Target, a RelE/StbE family addiction module toxin: MPELKIVFGSQFKRDLKKQFLLLATAEWAEILYCLTRRAELPAKYSDHFLSGDWAGFRECHIKPDLLLIYSNAGDTLQLVRLGSHSELFG

Starting design, a 68-residue minibinder: SIEDYEDENQIVDVLVMQFVDYFIEEMEKEIEKAKEKKKKGIDPEKADKIEKSVEKALKEMKRKFKGQ

Structure prediction before any mutation:
């Protein structure tokens, strides 16, 4: 099986640095573990496909108002955005 | 490291464990920052709470990815 790669751009890096203390949690460790093993996320993270301009991407809730937008296809986990609902969609 | 790509509009492609190691290193830095704030009396109750929550997260990250 090909090894999973994590792919992201400069906007995700900025989001990550901005939100870092909110990500230093057991929830983020669990989400990363599931995503990197291609496992389904527990229901509490409300993982689902997006539509419209974000068609083909998924969203999960690390916290009620801390969202991860990502894509998981083939051997690549693409991390796109990280932030509150208003920051990402507002 | 992830930080080395900060000034470019390029795609970063890393192995899972490289990404995880970044988080471990940054959590360790945050723990040290919290300890220094406690020593200096800068909002020490908040700093203690941050230290303890980040230590818990660090242990969980290591458990899941480093094989405890």

The site combines a target strand, K5 to F8, with a largely hydrophobic surface of helices and loops that includes L16, F20, A24, W28, A29, L32 and Y33. The binder pairs a short strand with the target's and lays two helices across that surface. All structures and effects described here come from a structure prediction model, not from binding measurements.

Each candidate makes substitutions in the parent sequence, the best binder so far.

## Candidate 1

A57, in the binder's second helix, rests against target A24 and T25. What does A57L do?

It is predicted to impair binding severely. No reliable binding pose emerges, suggesting that leucine is too bulky for this close approach.

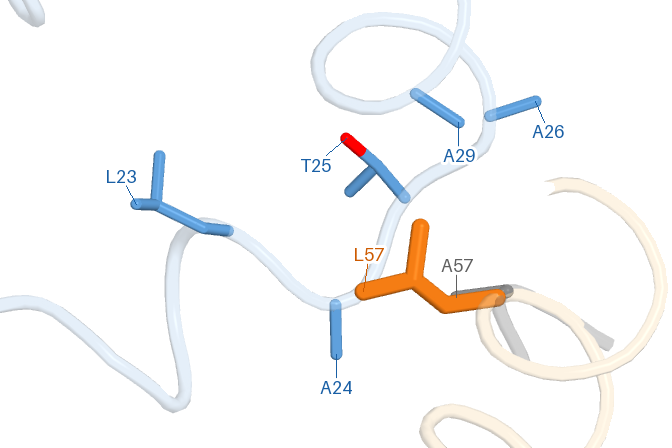
A57L, with the old side chain gray, the new one orange, and target L23, A24, T25, A26 and A29 blue. The close-ups each come from a single predicted structure, whose polar contacts are dashed; the text goes by what most predictions agree on, which may be fewer bonds.

## Candidate 2

E26 in the binder's first helix touches target F20, and I50 in its second touches target L21. How does E26I+I50M fare?

The pair badly underperforms in silico. The binder's placement becomes uncertain, leaving no contacts to show which substitution is responsible.

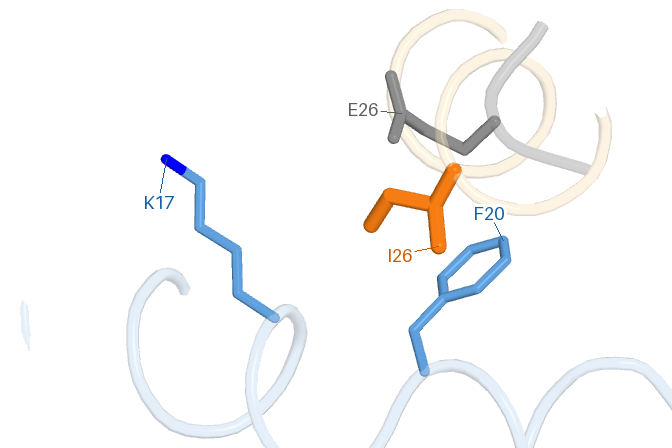
E26I, overlaid on the parent's pose, beside target K17 and F20.

## Candidate 3

Binder loop residue Y5 has no steady partner, while E26 meets target F20 and A57 meets target A24 and T25. What follows from Y5W+E26F+A57F?

The combination is computed to be highly unfavorable. W5 reaches target Q78 and V80, F26 touches target K17 and F20, and F57 meets target A24, W28 and A29. However, binder F19, F23 and E30 each lose a contact, perhaps because the added rings disturb how the first helix sits.

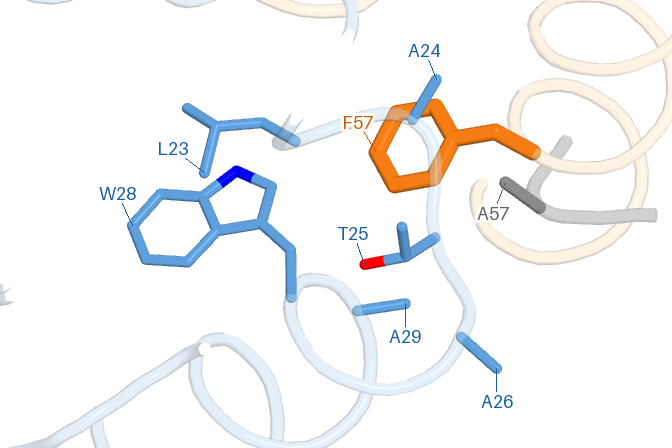
A57F among target residues including A24, T25, W28 and A29.

## Candidate 4

With binder Y5 making no lasting target contact, does Y5Q matter?

It is predicted to improve binding and joins the parent sequence. The backbone of Q5 hydrogen-bonds to target K13. That bond does not need a glutamine side chain, so the benefit may instead come from removing the aromatic ring.

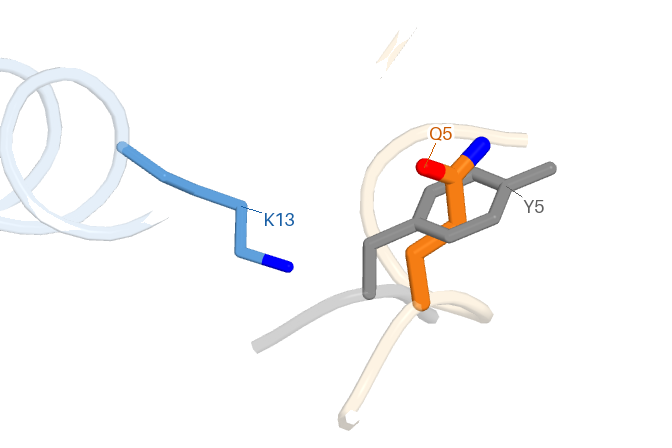
Y5Q near target K13.

## Candidate 5

F65, late in the binder's second helix, lies against target L32 and Y33. What is the effect of F65D?

Affinity is expected to fall sharply, and the model finds no dependable pose. A short, charged side chain probably cannot cover this hydrophobic patch.

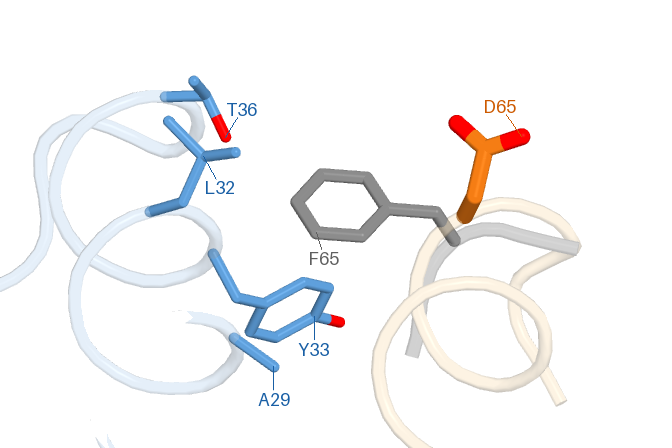
F65D, overlaid on the parent's pose, with target A29, L32, Y33 and T36.

## Candidate 6

Binder loop residue N9 grazes target S10, and A57 sits against target A24 and T25. How does N9F+A57V compare with the parent sequence?

It underperforms by a wide margin in silico, with no well-defined pose. Branched valine may crowd the target and suits helices less than alanine does, though N9F could also contribute.

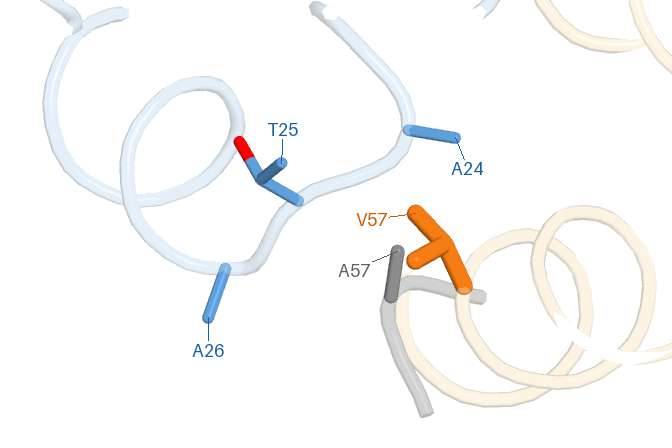
A57V facing target A24, T25 and A26.

## Candidate 7

F23 in the binder's first helix contacts target L16, F20, L23 and W28. In the second, E60 touches target A26 and F65 covers target L32 and Y33. What happens with F23L+E60K+F65P?

Binding is predicted to diminish greatly, and the binder cannot be placed reliably. Proline is a plausible cause, since it removes a ring and disrupts helices, but its effect is not isolated.

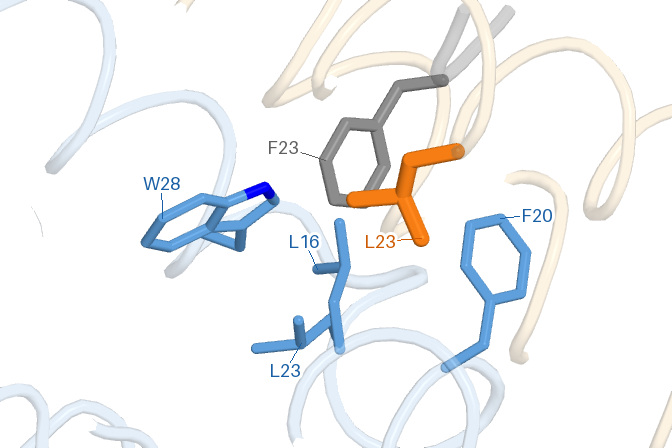
F23L, overlaid on the parent's pose, with target L16, F20, L23 and W28.

## Candidate 8

M61 in the binder's second helix nestles against target A29 and L32. What does M61R bring?

The substitution is computed to be strongly unfavorable. No convincing pose remains, probably because burying a charge among nonpolar side chains is costly.

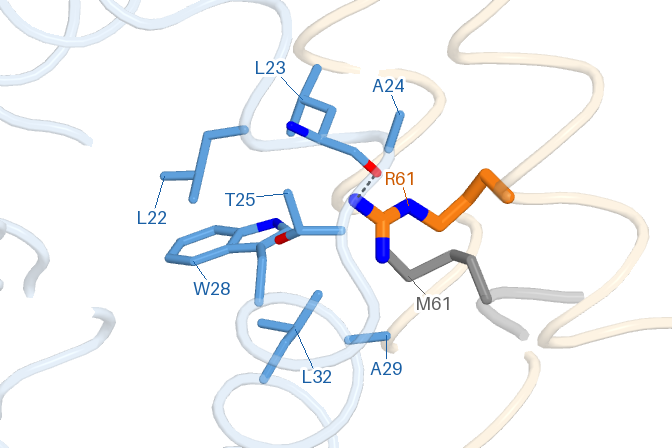
M61R among target residues including W28, A29 and L32.

## Candidate 9

A helical turn farther on, binder K64 lies along target A29, E30 and Y33. How does K64L perform?

It is expected to reduce affinity. L64 keeps the same partners, but the pose shifts: binder V12 loses its backbone hydrogen bond and packing with target F8, and D13 stops packing against target K5. The cost may therefore arise at the strand.

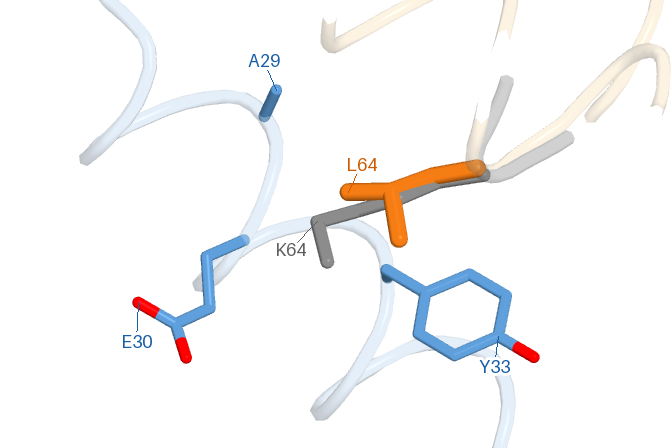
K64L beside target A29, E30 and Y33.

## Candidate 10

Binder Q5 bonds through its backbone to target K13. Does Q5E change the prediction?

Computed binding stays about the same, so Q5 is retained. E5 has no steady target contact, which suggests that the bond contributes little.

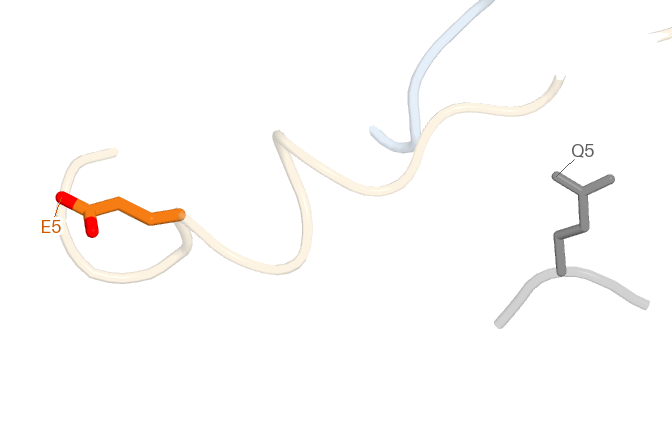
Q5E, with the parent overlaid on the new pose and no target residue close enough to draw.

## Candidate 11

L15, in the loop after the binder's strand, touches target E3 and K5, while F23 meets target L16, F20, L23 and W28. What comes of L15S+F23M?

The pair is predicted to boost binding, and both are carried forward. S15 only brushes target L4, and M23 keeps target L16 and F20. These sparser contacts do not explain the gain.

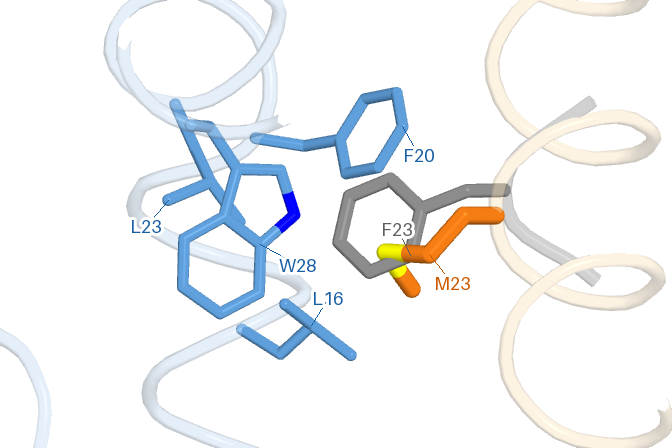
F23M with target L16, F20, L23 and W28.

## Candidate 12

Binder M23 touches target L16 and F20, second-helix S53 skims target A24, and G67 in the binder's tail has no stable partner. Where does M23L+S53M+G67N land?

It roughly ties in silico, leaving the parent sequence unchanged. L23 contacts target L16 and W28, M53 grazes target L21 and A24, and N67 stays free. Binder position 23 appears to accept different hydrophobic side chains.

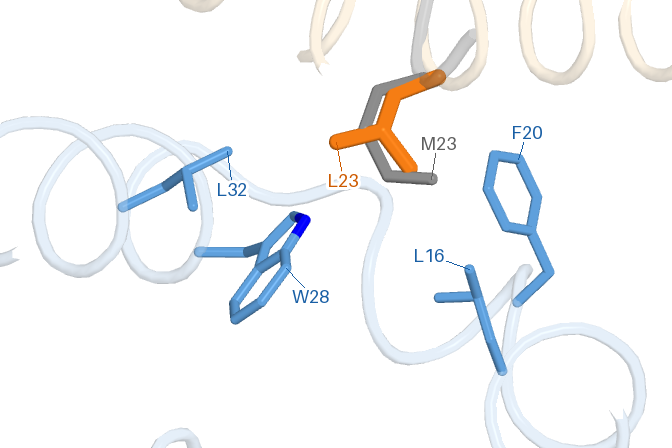
M23L with target L16, F20, W28 and L32.

## Candidate 13

D13 on the binder's strand rests on target V7, and F65 on target L32 and Y33. What does D13Y+F65H do?

Expected affinity hardly moves, and neither is kept. Both new residues preserve those contacts, and H65 adds a hydrogen bond to the backbone of target A29. Histidine's flat ring may supply packing that aspartate and proline cannot.

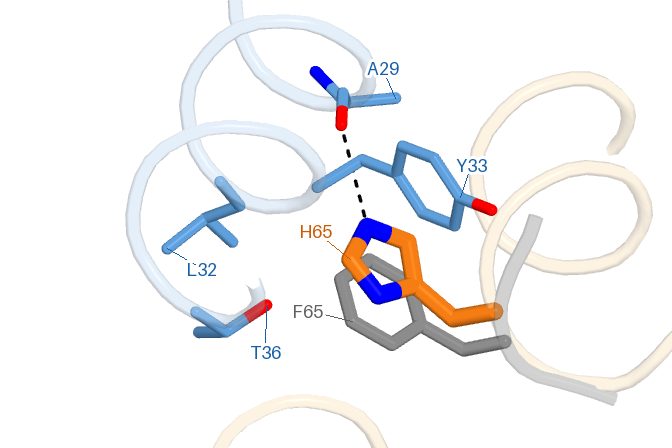
F65H beside target A29, L32, Y33 and T36.

## Candidate 14

In the binder's second helix, V54 touches target A24, and K64 touches target A29, E30 and Y33. How does V54Q+K64H fare?

The pair is computed to be about neutral and is not adopted. Q54 meets target L21 and hydrogen-bonds to the backbone of target A24, while H64 keeps lysine's partners. The new contacts seem to be an even trade.

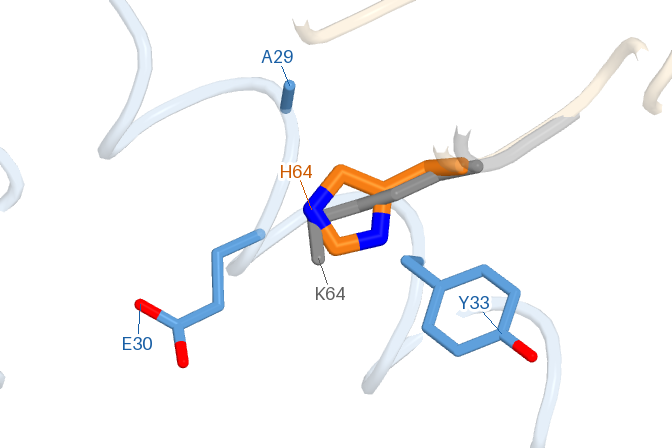
K64H with target A29, E30 and Y33.

## Candidate 15

Binder M27, in the first helix, contacts target F20 and A24. A57 meets target A24 and T25, and M61 meets target A29 and L32. What results from M27L+A57S+M61V?

This set is predicted to impair binding. L27 and S57 keep their partners, and S57 adds a hydrogen bond to the backbone of target T25, but V61 scarcely reaches target A29 and loses L32. Valine may be too short, although the other substitutions could share the cost.

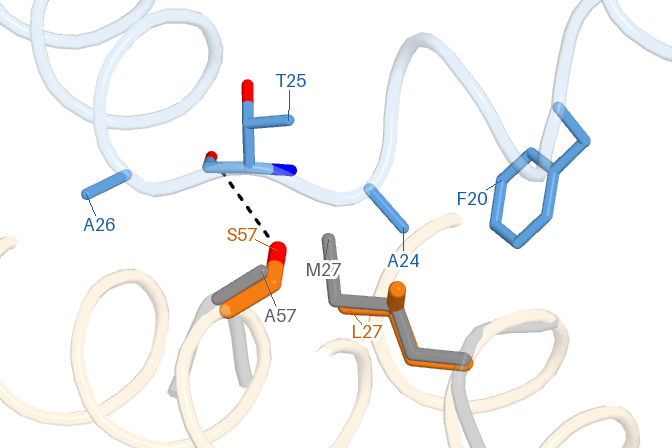
A57S+M27L near target F20, A24, T25 and A26.

## Candidate 16

Binder loop residue Q10 shares a backbone hydrogen bond with target S10, D13 touches target V7, and K64 lies along target A29, E30 and Y33. What is the effect of Q10G+D13R+K64L?

It outperforms the parent sequence in silico and replaces it. G10 lightly touches target F8, G9 and S10, R13 packs against target K5 and V7, and L64 against target A29 and Y33. Binder E6 gains a salt bridge with target K13. Since K64L alone is computed to be unfavorable in an earlier parent, its effect probably depends on, or is offset by, the other changes.

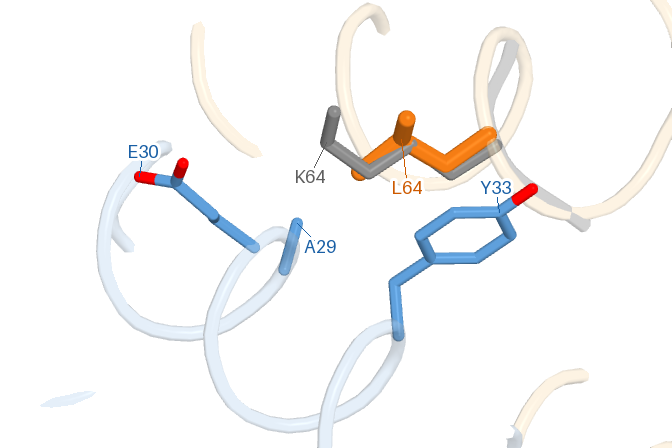
K64L facing target A29, E30 and Y33.

## What the predictions favor

The best design overall carries Y5Q+Q10G+D13R+L15S+F23M+K64L and far outperforms the starting design in silico, with a confidently predicted interface.

Its sequence is: SIEDQEDENGIVRVSVMQFVDYMIEEMEKEIEKAKEKKKKGIDPEKADKIEKSVEKALKEMKRLFKGQ

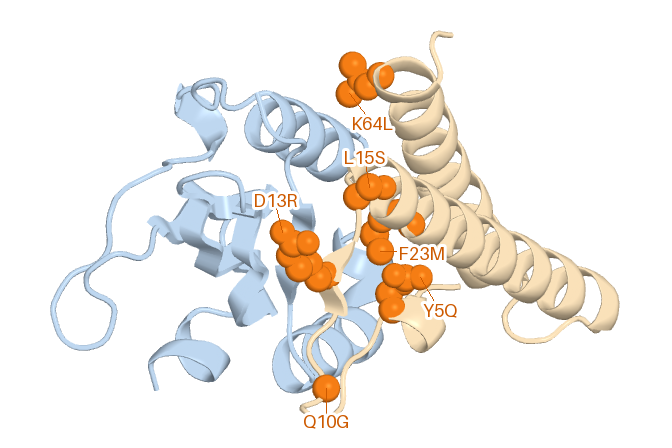
The final complex, with the target pale blue, the binder pale orange, and side chains that differ from the start as orange spheres.

The predictions favor a binder whose V12 and V14 pair, backbone to backbone, with target F8 and I6. Hydrophobic V16 and F19 pack alongside, with F19 reaching target W28, L32 and L79. These four binder positions are never varied, so their importance is inferred from contacts alone.

Along the binder's helices, the predictions favor hydrophobic side chains at 23 and 27 near target F20, a small alanine at 57 against target A24 and T25, a long nonpolar residue at 61, and an aromatic ring at 65 over target L32 and Y33. Positions 13 and 54 appear more permissive, 64 needs judging in context, and 5 does better with glutamine or glutamate than with tyrosine. The changes to avoid, as modelled, are a charge at 61 and aspartate at 65, along with extra bulk at 57 and probably a short side chain at 61 or proline at 65.